Mutating a nanobody against a Lokiarchaeota plasmid stabilization protein

How can a binder cover greasy side chains without stranding the charged groups beside them away from water? That is the problem at this mostly helical site on a plasmid stabilization protein from Candidatus Lokiarchaeota, where leucines and aromatic rings lie among acidic, basic and polar residues.

Target: MADREWTIELSKSAEDNMDQILLHISQKISHQQVQAFLRGFYDTLEDIKRFPRMYAKLLDLDNPNIRHFIYNKYRIVYELIETERVIRILTIFHSRQQLRLSNII

Starting nanobody: QVQLQESGGGLVQAGGSLRLSCAASGSISLLSRMGWYRQAPGKEREFVAAIRYDGSTNYADSVKGRFTISRDNAKNTVYLQMNSLKPEDTAVYYCAVIKVFRTEPDYWGQGTQVTVSS

Computed backbone of the complex, before any changes:
């Protein structure tokens, strides 16, 4: 439970990742389904604002503030920046792909 | 770099209509909102309307029912149809881009003057 509100920001890489995902799925599903996909994405991020540490740590790193979860077949990696109360979305990729650590820094 | 070019401003009598356009160039994330703000002389810049990639919209209470924002994703262009204009709508209108989860615009256009005469 935090006294200050957490805010969310996307890294440039995460923005690019989401743009590619949106372009891909918009060719395959209806406009209404794209809206639902985005709404669910936003809702999941609101949950993280309430419970920033609810998801697992990234075991490959010695950094307890980098965490990850799966939303709709996509792995989302985020960083908790305690001093700023910022949740930075670092990268988003299909869960069957391997994480490249260069995408986190 | 993102550049925003507004057009469509001018002088119009009260009760009239104008349509503003804003063409964006450069790389804008699909998650970003595009919208319009306005600034009357001596006042702070205020929100007017915004639209997301999926077509969802938000309006300031003062313009609801009179203004309609729309977006052409293929042309990366946003429009503001302004109907039933009032003298208090007189302002410089700015196109803006707001990144996802930001509360204030990250990019601004140069502005276009709208003057509504009584």
């Amino acid at each position: 439970m935090a006294d200050r509100e957490w805010t969310i920001e996307l890294s440039k890489s995460a923005e690019d990742n989401m743009d590619q995902i949106l372009l891909h799925i918009s060719q395959k599903i209806s406009h209404q389904q794209v809206q639902a996909f985005l709404r669910g994405f936003y809702d999941t991020l609101e949950d993280i604002k309430r419970f920033p540490r609810m998801y697992a740590k990234l075991l490959d790193l010695d950094n307890p503030n980098i965490r990850h979860f799966i939303y709709n077949k996509y792995r989302i990696v985020y960083e908790l920046i305690e001093t700023e109360r910022v949740i930075r979305i670092l990268t988003i990729f299909h869960s069957r792909q391997q994480l490249r650590l260069s995408n986190i820094i | 770099q993102v550049q925003l070019q507004e057009s469509g401003g001018g002088l119009v009598q009260a009760g009239g209509s104008l349509r503003l356009s804003c063409a964006a160039s450069g790389s804008i994330s699909l998650l970003s909102r595009m919208g319009w703000y306005r600034q009357a002389p001596g006042k702070e810049r205020e929100f007017v309307a915004a639209i997301r990639y999926d077509g969802s919209t938000n309006y300031a209470d003062s313009v609801k029912g009179r203004f309609t924002i729309s977006r052409d994703n293929a042309k990366n262009t946003v429009y503001l149809q302004m109907n039933s204009l009032k003298p208090e709508d007189t302002a410089v209108y700015y196109c803006a881009v707001i990144k996802v989860f930001r509360t204030e615009p990250d990019y601004w256009g140069q502005g276009t003057q709208v003057t509504v005469s009584s």

Every structure and every change in binding here comes from computation, not experiment. Numbering is sequential along each chain, with no antibody scheme. Each candidate mutates the parent, the best nanobody so far.

Binder L31 in CDR1 rests against target M18 and L22, and binder F101 in CDR3 against target I8, L10, Y42 and L45. What does L31->S/F101->Y do?

Prediction: The pair is helpful and gives the new parent. Y101 keeps the same neighbors, while S31 only grazes the target. Binder L30, R52 and Y53 gain contacts with target V34, Y42 and H31, respectively; binder S29 loses target E15, and L30 loses target D19. A smaller residue 31 may let the loops resettle, but neither mutation can be credited alone.

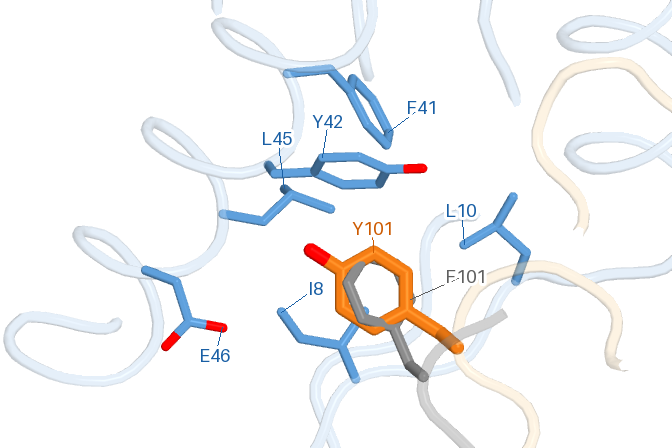
F101->Y near target I8, L10, Y42 and L45, with the old side chain gray, the new one orange and target residues blue. These views use one predicted model apiece and draw its polar contacts as dashes; the text follows the consensus of the predictions, so the two can differ.

Binder S31 lightly brushes target M18, D19, L22, L38 and Y42. How does S31->E fare?

Prediction: It is strongly deleterious, and no reliable pose emerges. Glutamate probably brings too much charge near target D19 and its hydrophobic neighbors.

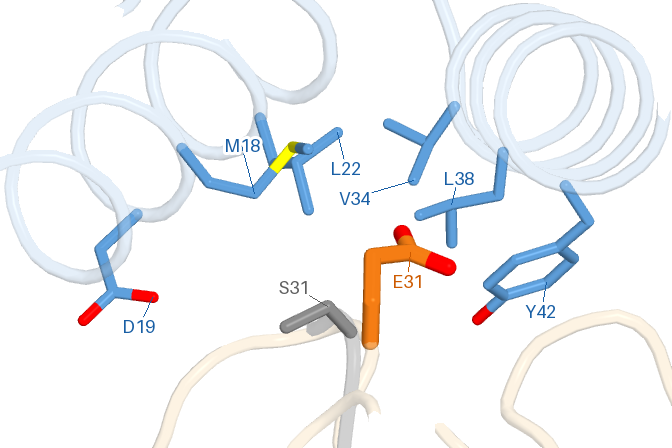
S31->E laid onto the parent's pose, near target M18, D19, L22 and L38.

In CDR3, V100 skims target L10 and Y42, while binder Y101 lies against target I8, L10, Y42 and L45. What follows from V100->A/Y101->K?

Prediction: This candidate is very harmful, with no dependable pose. Lost hydrophobic surface may be responsible, though the two effects cannot be separated.

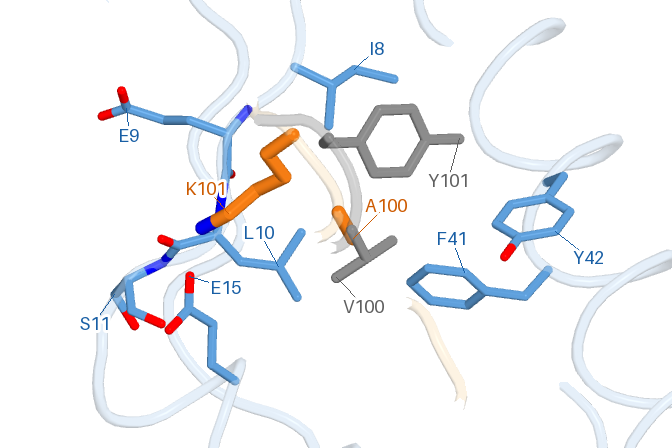
V100->A/Y101->K laid onto the parent's pose, near target I8, L10, E15 and Y42.

R102 in CDR3 forms a salt bridge with target E15. What is the effect of R102->G?

Prediction: The mutation is highly deleterious and leaves the binder's placement uncertain. This parent may depend on the charge pair, or glycine may make the loop too flexible.

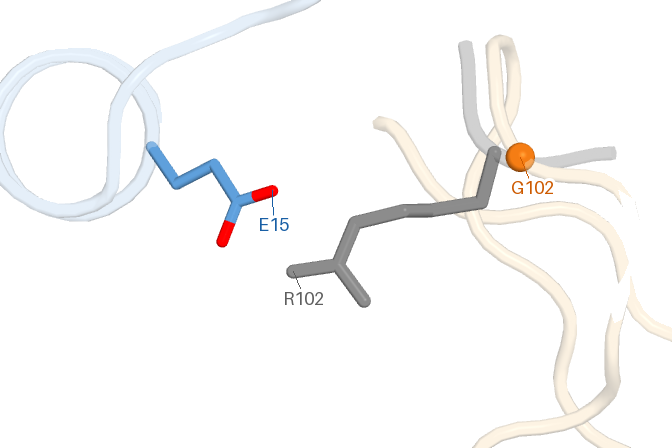
R102->G beside target E15.

Y53 in CDR2 contacts target H31, V34, Q35 and L38, with a hydrogen bond to H31 and a backbone hydrogen bond with Q35. What about Y53->I?

Prediction: Isoleucine is very harmful, yielding no convincing complex. It is hydrophobic but lacks tyrosine's flat ring and hydroxyl, which this patch likely needs.

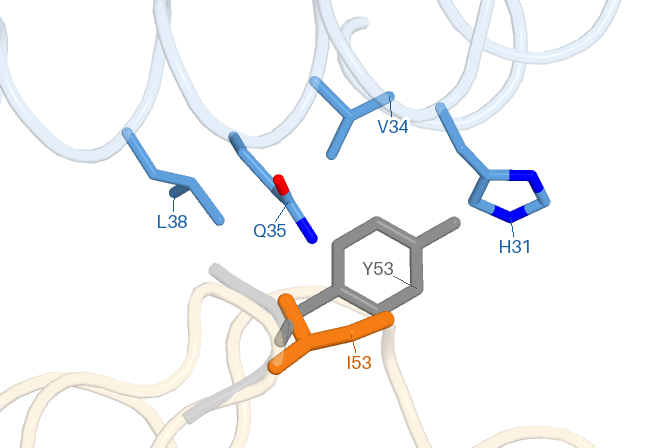
Y53->I among target H31, V34, Q35 and L38.

S29 in CDR1 hydrogen-bonds to target D19. How does S29->P compare?

Prediction: Proline is beneficial and is carried forward. It sits against D19 without the hydrogen bond. Its ring restricts the backbone, perhaps holding CDR1 in a suitable shape.

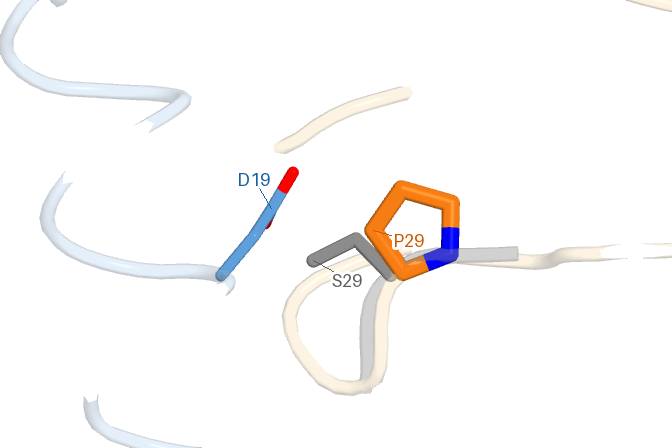
S29->P beside target D19.

Binder Y53 still hydrogen-bonds to target H31 and lies along V34, Q35 and L38. What happens with Y53->H?

Prediction: The swap is strongly deleterious, and no pose can be trusted. Histidine is aromatic and polar, but may be too short to reproduce tyrosine's contacts.

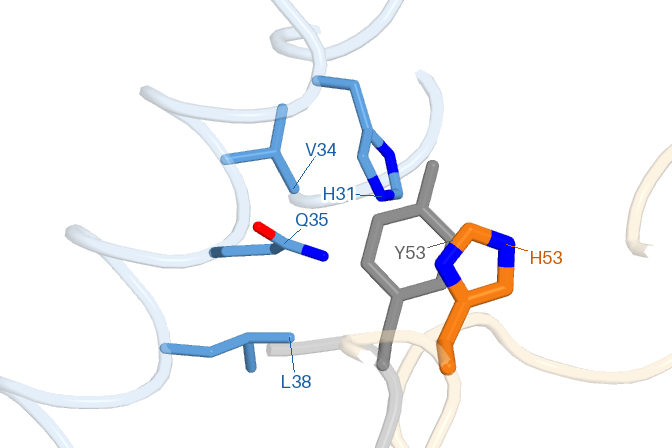
Y53->H among target H31, V34, Q35 and L38.

Binder P29 touches target D19, and binder S31 now shares a backbone hydrogen bond with target Y42. What does P29->H/S31->Y bring?

Prediction: Together they are very harmful, leaving the pose unresolved. Tyrosine may crowd the interface, or losing proline may loosen CDR1.

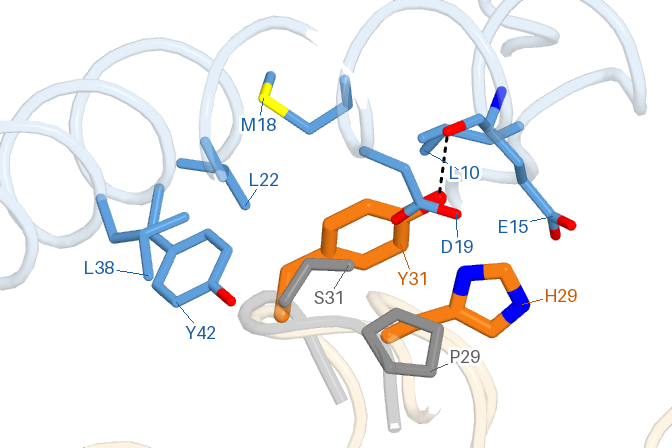
P29->H/S31->Y near target E15, M18, D19, L22 and Y42.

Binder Y101 covers target I8, L10, Y42 and L45. How does Y101->R fare?

Prediction: Arginine is helpful and joins the parent. It hydrogen-bonds to the backbone of target L10 and lies along L10, S11, K12 and E15. Binder V100 settles against target L10 and E15, and binder D54 against target L38. Binder P29 loses its contact with target D19, and binder R102 its salt bridge. Arginine's long, positive side chain plausibly suits exposed backbone near the acidic E15.

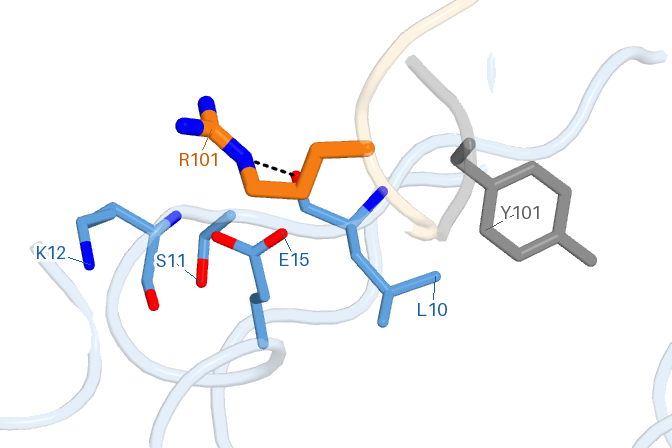
Y101->R, with the old binder laid onto the new pose, near target L10, S11, K12 and E15.

Binder Y53 hydrogen-bonds to target H31, and binder R101 to the backbone of target L10. What comes of Y53->N/R101->Q?

Prediction: This combination is highly deleterious and has no credible pose. Both amides can hydrogen-bond but may lack the reach. Since other Y53 mutations are harmful alone, glutamine's share is unknown.

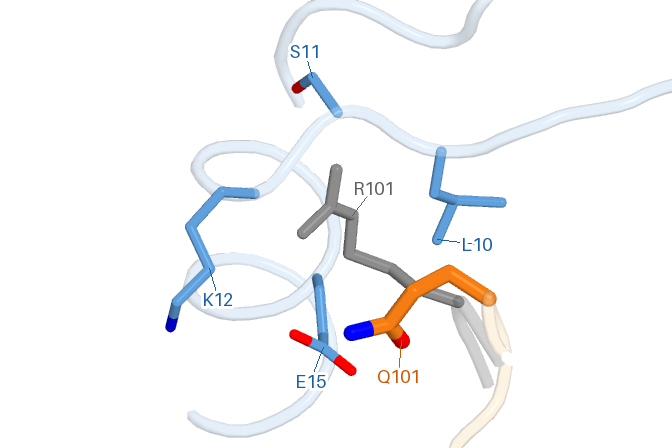
R101->Q laid onto the parent's pose, near target L10, S11, K12 and E15.

R52 in CDR2 leans on target Y42. What does R52->F do?

Prediction: Phenylalanine is very harmful, and the binder cannot be placed reliably. Y42 may prefer arginine's flexible reach and flat, charged tip to a rigid neutral ring.

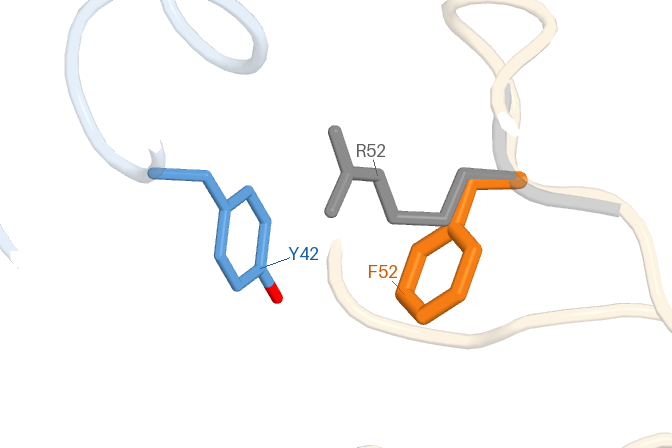
R52->F laid onto the parent's pose, beside target Y42.

D54 in CDR2 touches target Q35 and L38. What is the effect of D54->W?

Prediction: It is strongly deleterious, with no clear pose. The bulky indole may not fit, and a negative charge near target R39 may be missed.

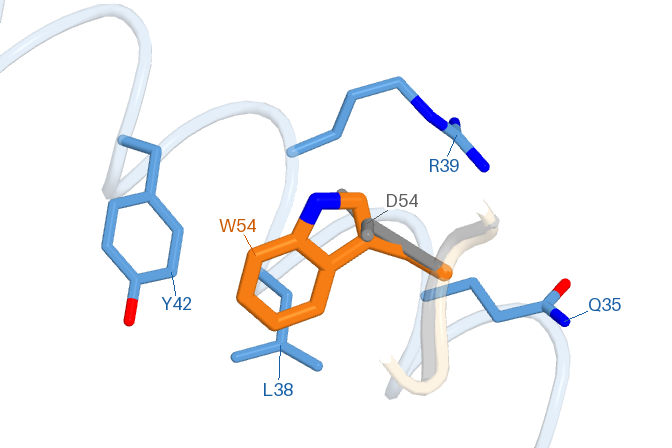
D54->W laid onto the parent's pose, near target Q35, L38, R39 and Y42.

Binder S31 now hydrogen-bonds to target D19, while binder Y53 contacts target H31, V34, Q35 and L38. What about S31->L/Y53->G?

Prediction: The pair is very harmful and gives no trustworthy complex. Losing the tyrosine could explain this by itself, so the restored leucine cannot be judged separately.

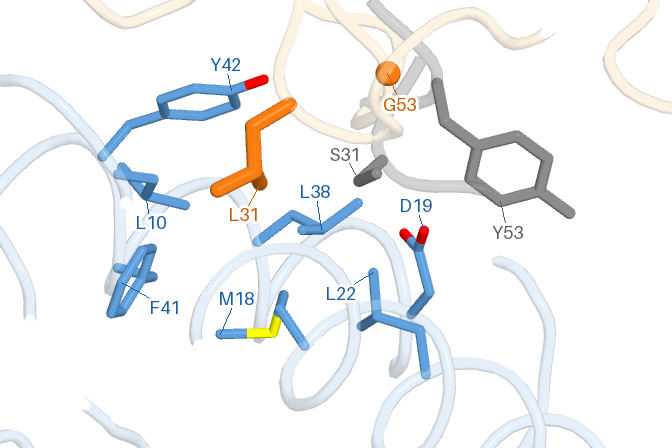
S31->L/Y53->G near target M18, D19, L22, L38 and Y42.

Binder V100 rests on target L10 and E15. How does V100->I compare?

Prediction: Isoleucine is beneficial, and this candidate becomes the parent. I100 touches the same two residues, while binder Y53 loses target L38. The extra carbon may fill space more snugly, though the contacts alone do not explain the gain.

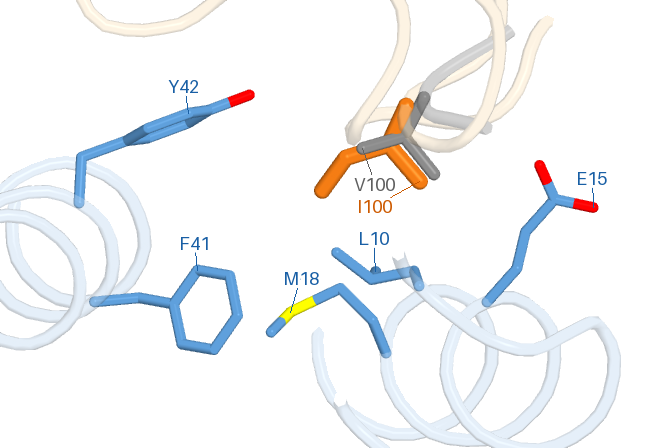
V100->I near target L10, E15, M18, F41 and Y42.

Binder R52 remains against target Y42. What follows from R52->K?

Prediction: Lysine is highly deleterious. It still touches Y42, and binder Y53 regains target L38, but binder D54 loses a contact with target R39. Charge alone seems insufficient; arginine's flat guanidinium group may matter.

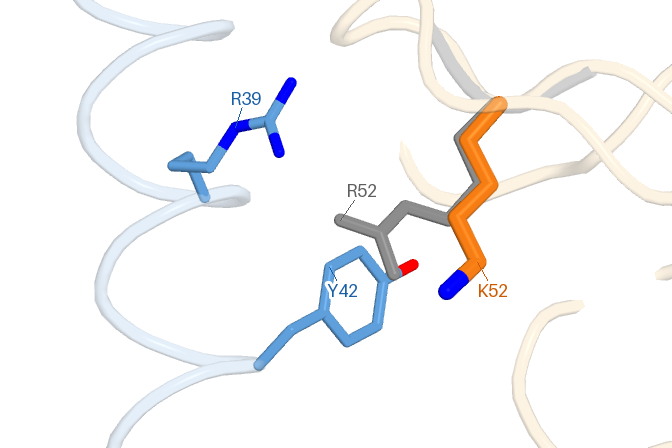
R52->K near target R39 and Y42.

In this parent, binder P29 again touches target D19. What happens with P29->R?

Prediction: The mutation is very harmful, although R29 forms salt bridges with target E15, D16 and D19. The pose shifts, and binder R101 loses target S11. The new charge pairs probably fail to repay the shift and the loss of proline's rigidity.

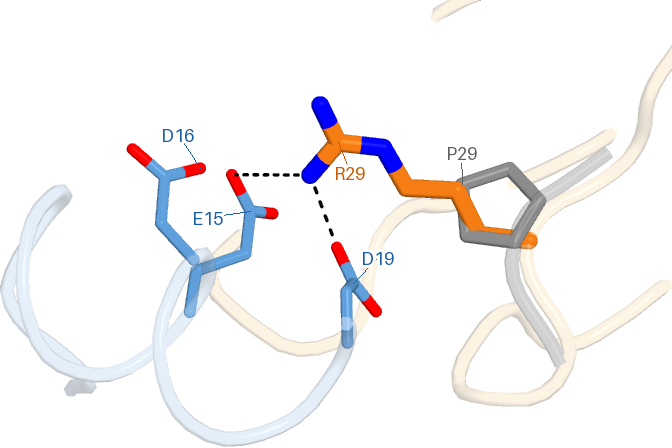
P29->R near target E15, D16 and D19.

The best design overall carries S29->P/L31->S/V100->I/F101->R. It is predicted to bind far better than the start, with a confidently modelled interface.

Final nanobody: QVQLQESGGGLVQAGGSLRLSCAASGSIPLSSRMGWYRQAPGKEREFVAAIRYDGSTNYADSVKGRFTISRDNAKNTVYLQMNSLKPEDTAVYYCAVIKIRRTEPDYWGQGTQVTVSS

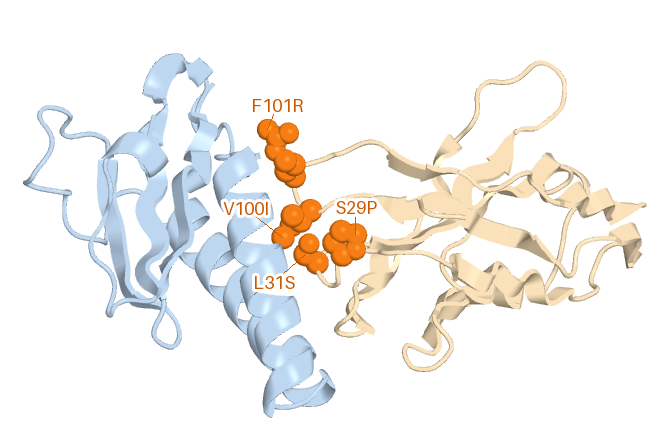
The whole final complex, with the target pale blue, the binder pale orange and side chains that differ from the start as orange spheres.

The predictions favor an interface shared by all three loops. In CDR1, they favor a rigid P29 against target D19 and a small, polar S31 hydrogen-bonded to it, with the binder's hydrophobic L30 on target L22 and V34. In CDR2, they favor arginine at 52 against target Y42, tyrosine at 53 reaching target H31, V34 and Q35, and the compact aspartate at 54 beside target Q35 and R39. In CDR3, they favor isoleucine at 100 on target L10 and E15, and arginine at 101 bonded to the L10 backbone. Binder R102 is worth keeping over glycine, although its salt bridge is absent from the final model.

They disfavor glutamate at binder position 31, tryptophan at 54, and every replacement tried for R52 or Y53, even chemically similar ones. They also warn against arginine at 29, where added salt bridges accompany a shifted pose and much weaker predicted binding.